Mutations in a minibinder designed against an archaeal Mrr domain protein

The target was a type IV restriction endonuclease Mrr domain-containing protein, or possibly a single domain of it, from Candidatus Prometheoarchaeum syntrophicum.

Target sequence: MDVQKKMENELSLTELTKKFFSRKYEYIIPENPIKGRSGQKWKFNAFVMYENQKYGVFIREWNRSIGVNQIRQLEKACRDTKCAGGIIVGDTFSCNAEIFGENLGIQVVERSTLVQKMQNGI

Starting binder, 68 residues: NPEEEADALRTEEQLDRVASLMREFKESLKAGKLAAAEELDAFFEAYPGRISRIMQRNYERALEAFLQ

A model of the two together, with the target as the first chain:
């Protein structure tokens, strides 16, 4: 394993996510919460631009499983701010998170998936 | 608040339940079978709202495709 690959395995989830998406996409880190149509302000970790569509990003550096309610919150934030969909990144998710996210246009992404894809040149 | 009252799906347990039923349903279709359809129908009637309508629409599309 070269030094670059070793460093990628040691990155924080936030740094890994930025590195991964910035390779192929515009990756925007907002300075302030985003006010939605409801008047509520939403704290996105980032936005990913894909095919002229904005995807809201939540990153959860949690020691516990990320549950379906976090996916609901991201979907709500995305709908309120006119995002096309969302991406939620974490280490561990509840067993139903992926299917719940799929139904709501929210992609569930584990650290291991990001690491694997970067090591394989994807 | 009124938006949350209009969306009857509120708790992690309720959200997890509908996700579990959708998983069972989709896995059954891969096996050429039909499972959880009556439970999903009852769930969507019991818990109306935006999230349920989204999931119900996906469920109905998959069910229609399977029955063809």
């Amino acid at each position: 394993m070269d030094v670059q690959k070793k460093m990628e395995n040691e990155l924080s989830l936030t740094e890994l996510t930025k590195k991964f998406f910035s390779r192929k996409y515009e990756y925007i880190i907002p300075e302030n919460p985003i006010k939605g149509r409801s008047g509520q302000k939403w704290k996105f970790n980032a936005f990913v631009m894909y095919e002229n569509q904005k995807y809201g990003v939540f990153i959860r550096e949690w020691n516990r499983s990320i549950g379906v309610n976090q996916i609901r919150q991201l979907e709500k934030a995305c709908r309120d701010t006119k995002c096309a969909g969302g991406i939620i990144v974490g280490d561990t998710f509840s067993c139903n998170a992926e299917i719940f996210g799929e139904n709501l246009g929210i992609q569930v992404v584990e650290r291991s998936t990001l690491v694997q894809k970067m090591q394989n040149g994807i | 608040n009124p938006e949350e009252e209009a969306d009857a799906l509120r708790t992690e347990e309720q959200l997890d339940r509908v996700a579990s039923l959708m998983r069972e349903f989709k896995e059954s279709l891969k096996a050429g079978k039909l499972a959880a359809a009556e439970e999903l129908d009852a769930f969507f009637e019991a818990y109306p709202g935006r999230i349920s309508r989204i999931m119900q629409r996906n469920y109905e599309r998959a069910l229609e495709a399977f029955l063809q």

The site on the target was mostly helical. It comprised the hydrophobic residues V68, I99, F100 and L104, the charged residues R72, E75, R79 and E102, and the polar residues N69, N96 and N103, along with S94 and C95 in a loop. The starting binder met this surface with helices 2 and 4 and the loop preceding helix 2.

All structures and effects reported here came from computational prediction of the interface, and none was measured. Each design was made from the best one so far, called the baseline, and compared with it. All mutations were in the binder.

Design 1. L15M replaced a leucine in helix 2 that packed against target V68, R72 and F100. The mutation was predicted to improve binding. Methionine lay against the same residues, so any gain presumably came from fit: its unbranched, flexible chain may settle more easily among a valine, an aromatic ring and the aliphatic stem of an arginine. This design became the baseline.

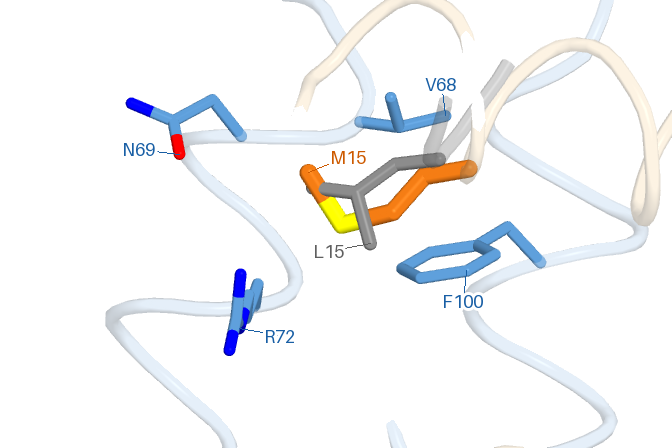
L15M with target V68, N69, R72 and F100, showing the old side chain in gray, the new one in orange and target residues in blue. In every panel, a dashed line is a polar contact in that particular model; the text counts only contacts that most of the models share.

Design 2. M15R, A19I and R50H were introduced together. In helix 2, M15 rested on target V68, R72 and F100, and A19 on target N96 and F100. In helix 4, R50 formed a salt bridge with target E75 and lay against the like-charged R79. The combination was strongly disfavored by the calculation and was discarded. No reliable binding position emerged. A positive charge in a hydrophobic patch beside target R72 could have been responsible, as could a branched side chain where an alanine had fitted, but this design could not separate the mutations.

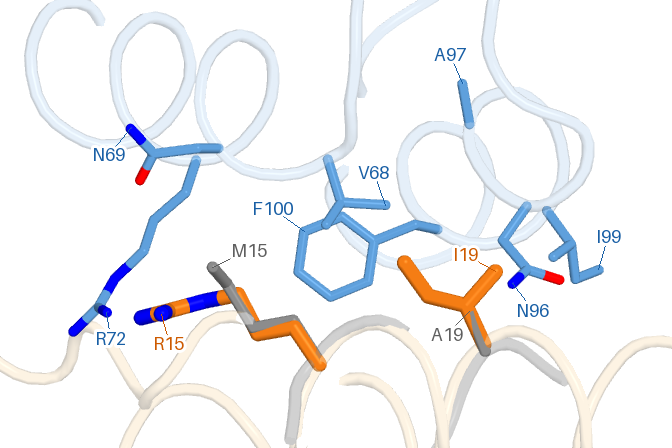
M15R and A19I, laid onto the earlier design's pose, with target residues including V68, R72, N96 and F100.

Design 3. V18T altered a helix 2 valine that only grazed target F100. The predicted effect was strongly negative, and the baseline was retained. The binder could no longer be placed on the target with confidence. Threonine is about the size of valine but has a hydroxyl in place of a methyl group. With so little direct contact at stake, the added polarity may have disturbed the hydrophobic packing that supports helix 2.

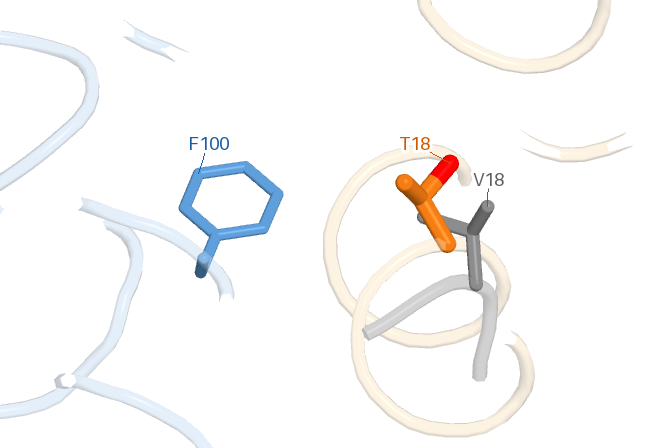
V18T with target F100.

Design 4. E45A removed a helix 3 glutamate that had no persistent contact with the target. It was predicted to be deleterious and was not kept. The calculation gave no dependable arrangement of the complex, a result that the contacts did not explain.

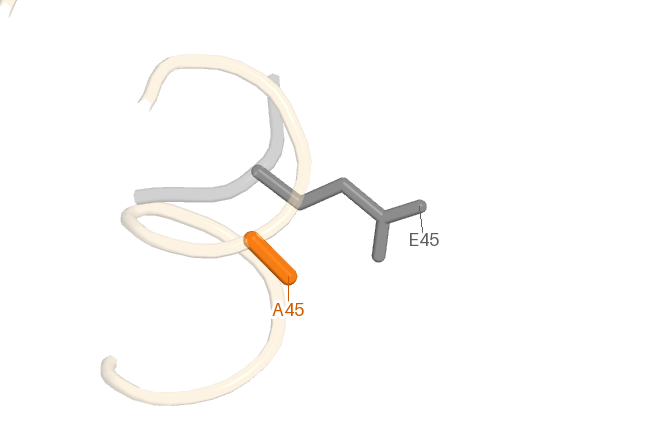
E45A, laid onto the earlier design's pose, with no target residue near enough to be drawn.

Design 5. R10I, D16E and M55F were combined. R10, in the loop, made a backbone hydrogen bond with target R72. D16, in helix 2, hydrogen-bonded to target N96, and M55, in helix 4, packed on target F100 and N103. The set was predicted to improve binding greatly and became the new baseline. I10 kept the backbone bond. The longer E16 still bonded to target N96, and also reached S94 and packed on V68, while F55 extended its position's contacts to target L104. Elsewhere, binder D7 gained a backbone bond to target R72, binder E12 bonded to the backbone of target V68, and binder M22 met target I99. Binder L9, R23 and I54 lost contacts with target R72, C95 and L104, respectively. Removing a positive charge near R72, lengthening the acid and adding an aromatic ring were all plausible contributions, but none could be credited individually.

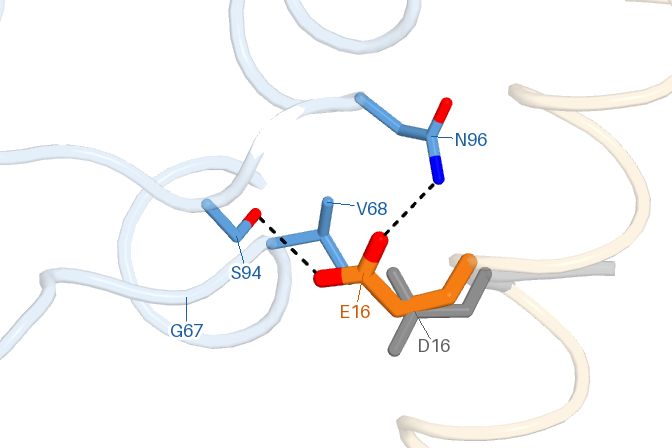
D16E with target G67, V68, S94 and N96.

Design 6. A8Q lengthened a helix 1 residue that made marginal contact with target R72. The mutation was predicted to be neutral, and the baseline stood. Glutamine found no lasting partner on the target, which suggested that this side chain lay outside the working interface.

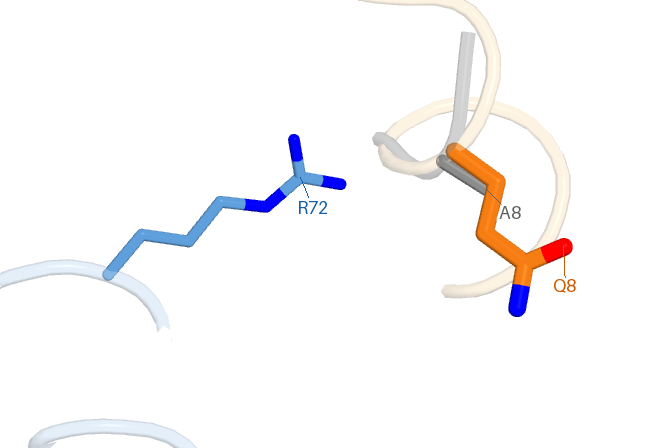
A8Q with target R72.

Design 7. K26A shortened a helix 2 lysine that, in this baseline, only brushed target I99 and E102. The calculation strongly disfavored it, so the lysine was kept. Alanine made no stable contact, and binder M22 lost its packing on target I99. The lysine had formed a salt bridge with E102 in the starting design, so its charge and reach may have helped to hold this end of the helix even when direct contact was slight.

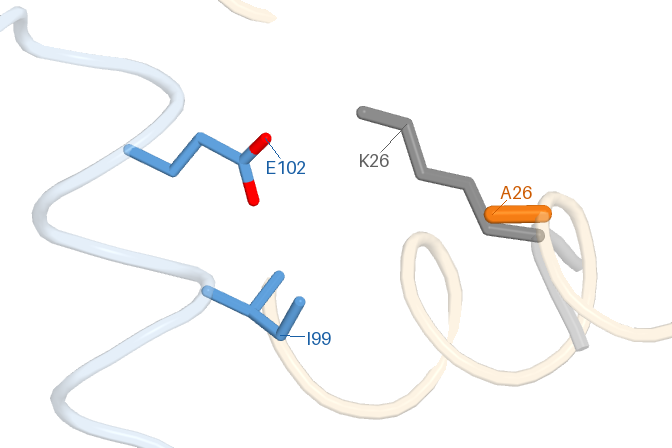
K26A with target I99 and E102.

Design 8. I10S changed the loop residue whose backbone hydrogen-bonded to target R72. It was expected to hurt binding severely and was dropped. The binder shifted on the target, and neither S10 nor binder D7 retained a backbone bond to R72. Binder E12 left target V68. Binder I54 gained packing on target F100 and L104, but binder R50 came close to the like-charged target R72. Both arginine and isoleucine had supported the backbone bond at position 10, so a side chain with more bulk than serine may be needed to hold the loop in place.

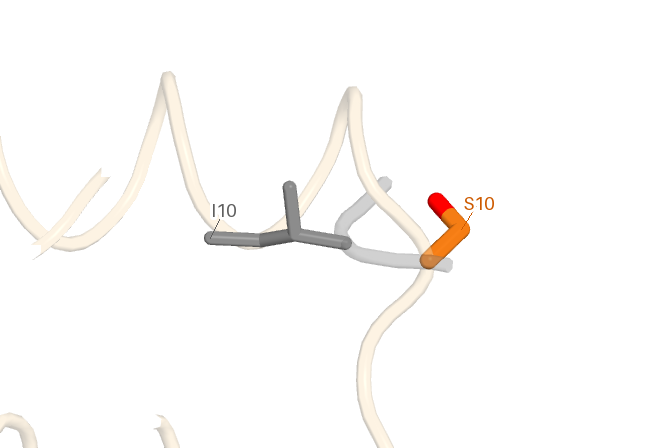
I10S, with the old binder laid onto the new pose and no target residue near enough to be drawn.

Design 9. E16R reversed the charge of the glutamate that packed on target V68 and hydrogen-bonded to target S94 and N96. It was predicted to be highly deleterious, and the baseline was unchanged. Arginine kept the packing but neither hydrogen bond. Binder I10, E12 and A19 also lost contacts with target R72, V68 and N96, respectively. A carboxylate can accept hydrogen bonds from serine and asparagine, whereas arginine is a bulkier donor, and it apparently could not serve the same role.

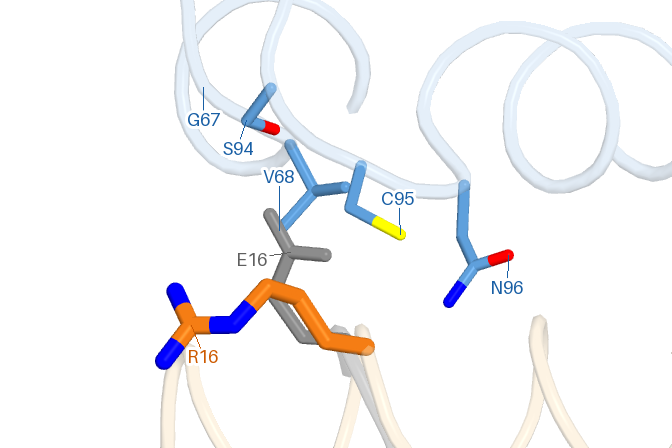
E16R with target G67, V68, S94, C95 and N96.

Design 10. S20P substituted a helix 2 serine that lightly touched target N96. A large negative effect was predicted, and the mutation was rejected. No trustworthy pose was obtained. Proline lacks the backbone NH needed for helical hydrogen bonding, and it probably distorted the helix that carried much of the interface.

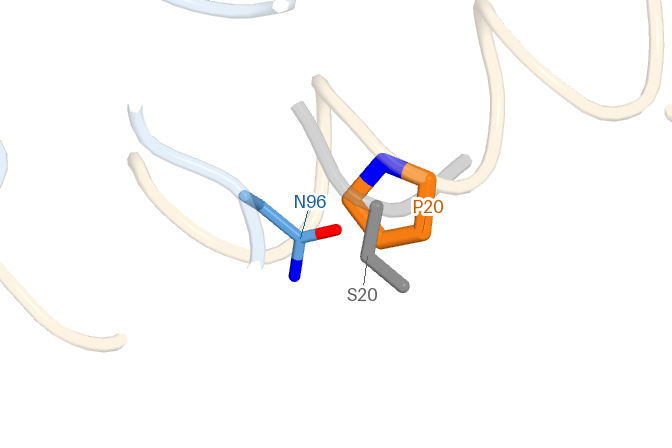
S20P with target N96.

Design 11. E16I placed a hydrophobic residue where glutamate had contacted target V68, S94 and N96. It was predicted to impair binding, though less than arginine had, and was not adopted. Isoleucine still packed on V68 but could not form the side-chain hydrogen bonds. Binder E12 lost its hold on target V68, while binder I54 regained target L104. Taken together, the variants at position 16 suggested that packing alone was insufficient and that an acceptor for target N96 mattered.

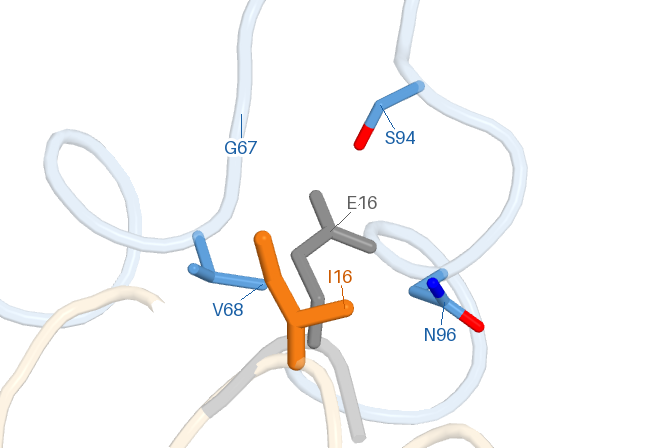
E16I with target G67, V68, S94 and N96.

Design 12. R50H was tested alone, replacing the arginine that paired with target E75 and lay against target R79. The predicted effect was neutral, so arginine remained. Histidine packed against and hydrogen-bonded to both residues. Losing the salt bridge may have been offset by these bonds and by relief of the repulsion from R79. Although the baseline had since changed, this result pointed toward M15R or A19I as the likelier problem in design 2.

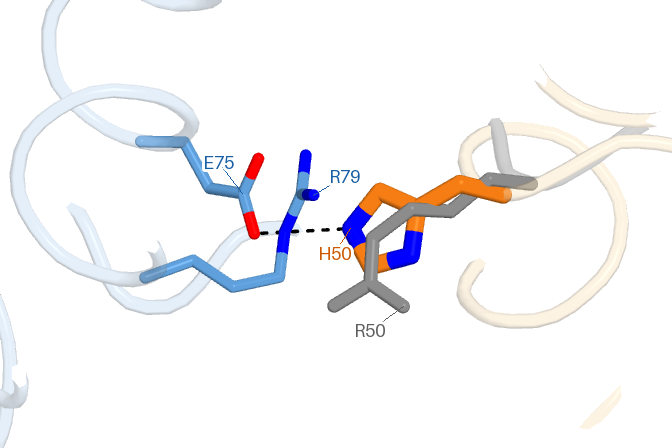
R50H with target E75 and R79.

Design 13. S52F introduced an aromatic ring in helix 4, at a serine with no consistent target contact. The calculation favored this design, and it became the baseline. F52 did not engage the target either. However, binder I51 and I54 now packed on target L104, and binder I10 on target R72. Binder E12 lost its contacts with target V68, and binder E16 its bond to target S94. The effect was probably indirect, perhaps through packing within the binder that adjusted how helix 4 met the target.

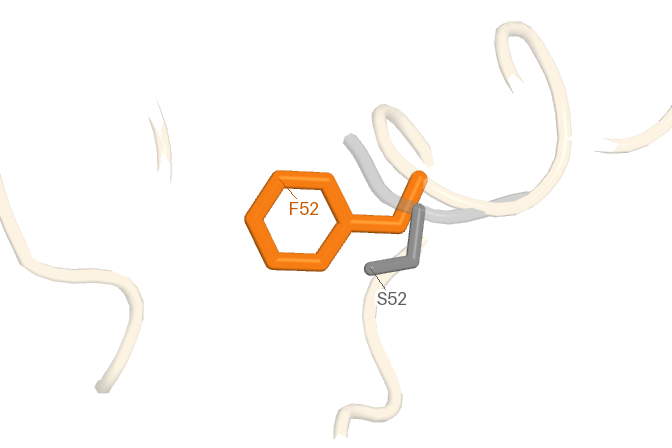
S52F, with no target residue near enough to be drawn.

Design 14. A8G removed the methyl group of the helix 1 alanine at the edge of target R72. It was expected neither to help nor to hurt and was not carried forward. Glycine had no sustained target contact. Binder D7 gained a salt bridge with target R72, binder I51 packed on that arginine, and binder R23 met target I99, all without a net predicted benefit. As with glutamine, the identity of residue 8 appeared to matter little.

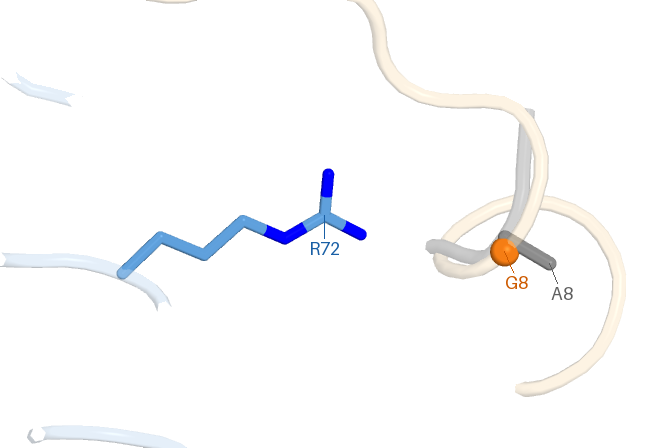
A8G with target R72.

Design 15. A19L, S20N and K26R were made together in helix 2. A19 packed on target N96 and F100, S20 skirted target N96, and K26 formed a salt bridge with target E102 in this baseline. The combination was predicted to impair binding severely and was set aside. The calculation could not settle on a bound position. K26R preserved the charge, and A19L was a plausible cause because leucine needs much more room than alanine. However, both enlargements of residue 19 had come with other mutations, so crowding there remained an inference.

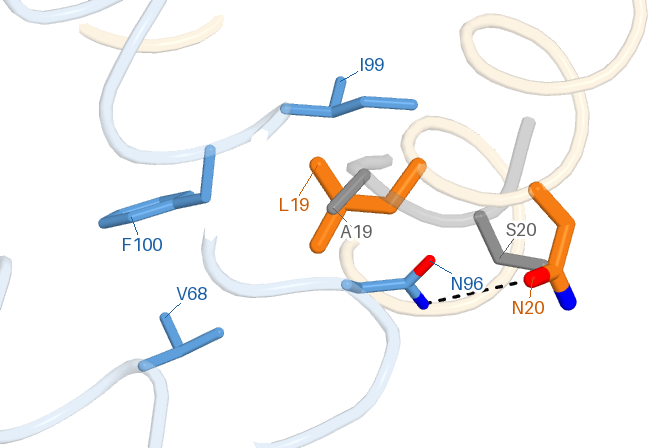
A19L and S20N with target V68, N96, I99 and F100.

Design 16. M15F exchanged the methionine that now lay against target V68, N69, R72 and F100. The predicted effect was negative and large, and methionine was retained. Phenylalanine packed on V68, R72 and F100 but not N69. Binder D7 lost its backbone bond to target R72, and binder I10 its packing there. The rigid ring may have been too wide for a space that accepted leucine and methionine, disturbing the neighboring contacts with R72.

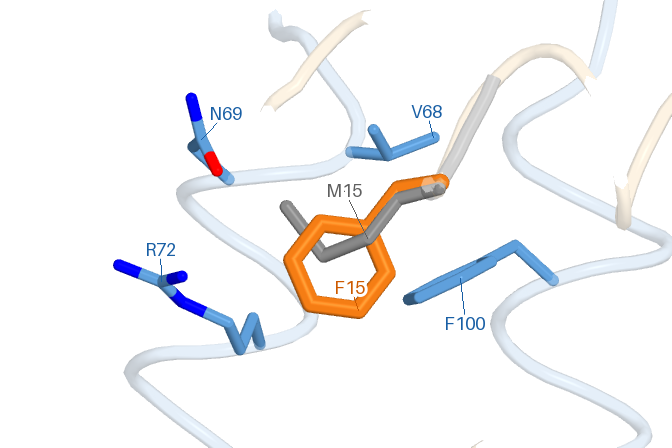
M15F with target V68, N69, R72 and F100.

Design 17. E24R reversed the charge of a helix 2 residue that made no regular contact with the target. The calculation showed no clear preference, leaving the baseline in place. Arginine also stayed clear of the target, consistent with a position facing away from the site.

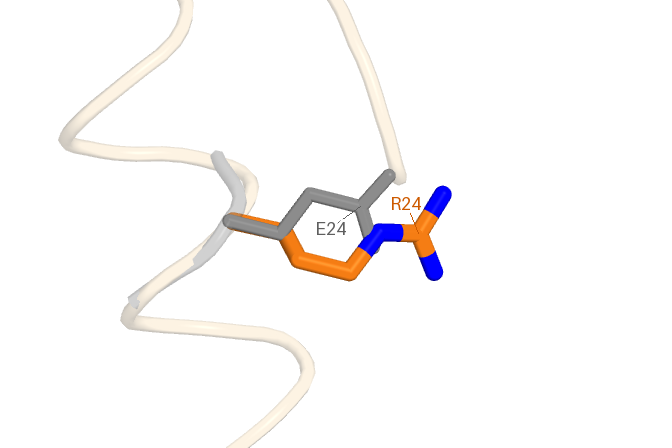
E24R, with no target residue near enough to be drawn.

Design 18. E45A was applied to the current baseline, in which this helix 3 glutamate again lay away from the interface. It was predicted to be neutral and was not kept. Alanine made no stable target contact. The contacts did not account for the difference from design 4, although the improved baseline may have been more tolerant of a distant change.

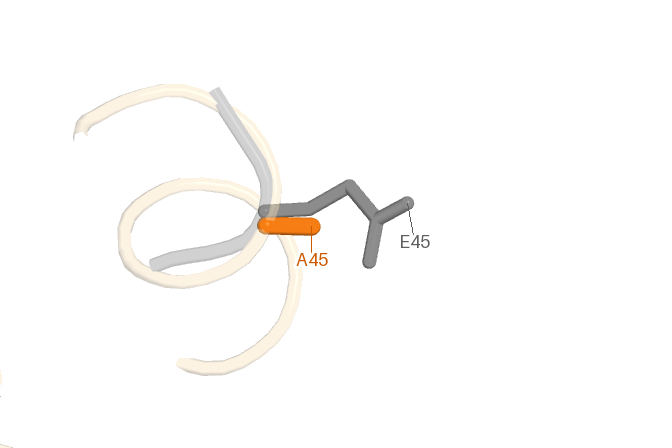
E45A, with no target residue near enough to be drawn.

The best overall was design 13, which carried R10I, L15M, D16E, S52F and M55F. Its interface was modelled with confidence, and it was predicted to bind much better than the starting design.

Final binder: NPEEEADALITEEQMERVASLMREFKESLKAGKLAAAEELDAFFEAYPGRIFRIFQRNYERALEAFLQ

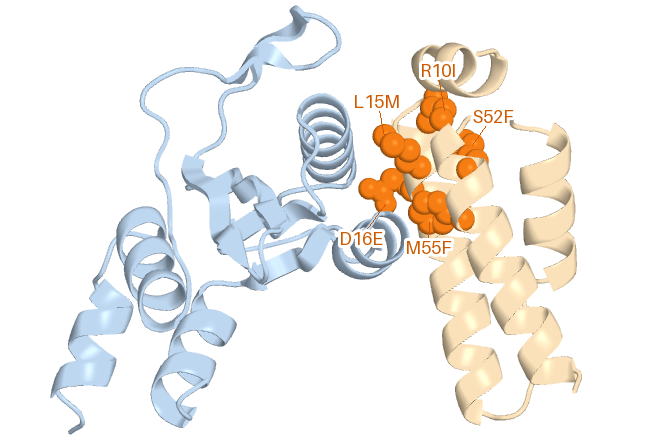
The final complex, with the target in pale blue, the binder in pale orange and the side chains that differ from the start as orange spheres.

The predictions favored a binder that covered the target's hydrophobic surface with closely fitted side chains. Binder position 15 did best with a flexible methionine against target V68, R72 and F100, and alanine at position 19 sat against target N96 and F100. Binder I51, I54 and F55 covered target L104, with F55 also reaching F100 and N103. A valine at position 18 and a phenylalanine at position 52 appeared to support the interface indirectly.

Around this center, the predictions favored an acidic hydrogen-bond acceptor at binder position 16 for target N96, a lysine at 26 for target E102, and a substantial side chain at 10 to keep the loop against target R72. Either arginine or histidine at 50 suited target E75 and R79. Binder E4, E12, R23 and N58 added polar contacts with target R79, N69, C95 and N103, respectively, but were not tested by mutation. Positions 8 and 24 tolerated the changes tried, while position 45 depended on the baseline. The calculations argued against an aromatic ring at 15, a basic or purely hydrophobic residue at 16, threonine at 18, proline at 20, and short side chains at 10 or 26. With less certainty, they also disfavored a positive charge at 15 and added bulk at 19.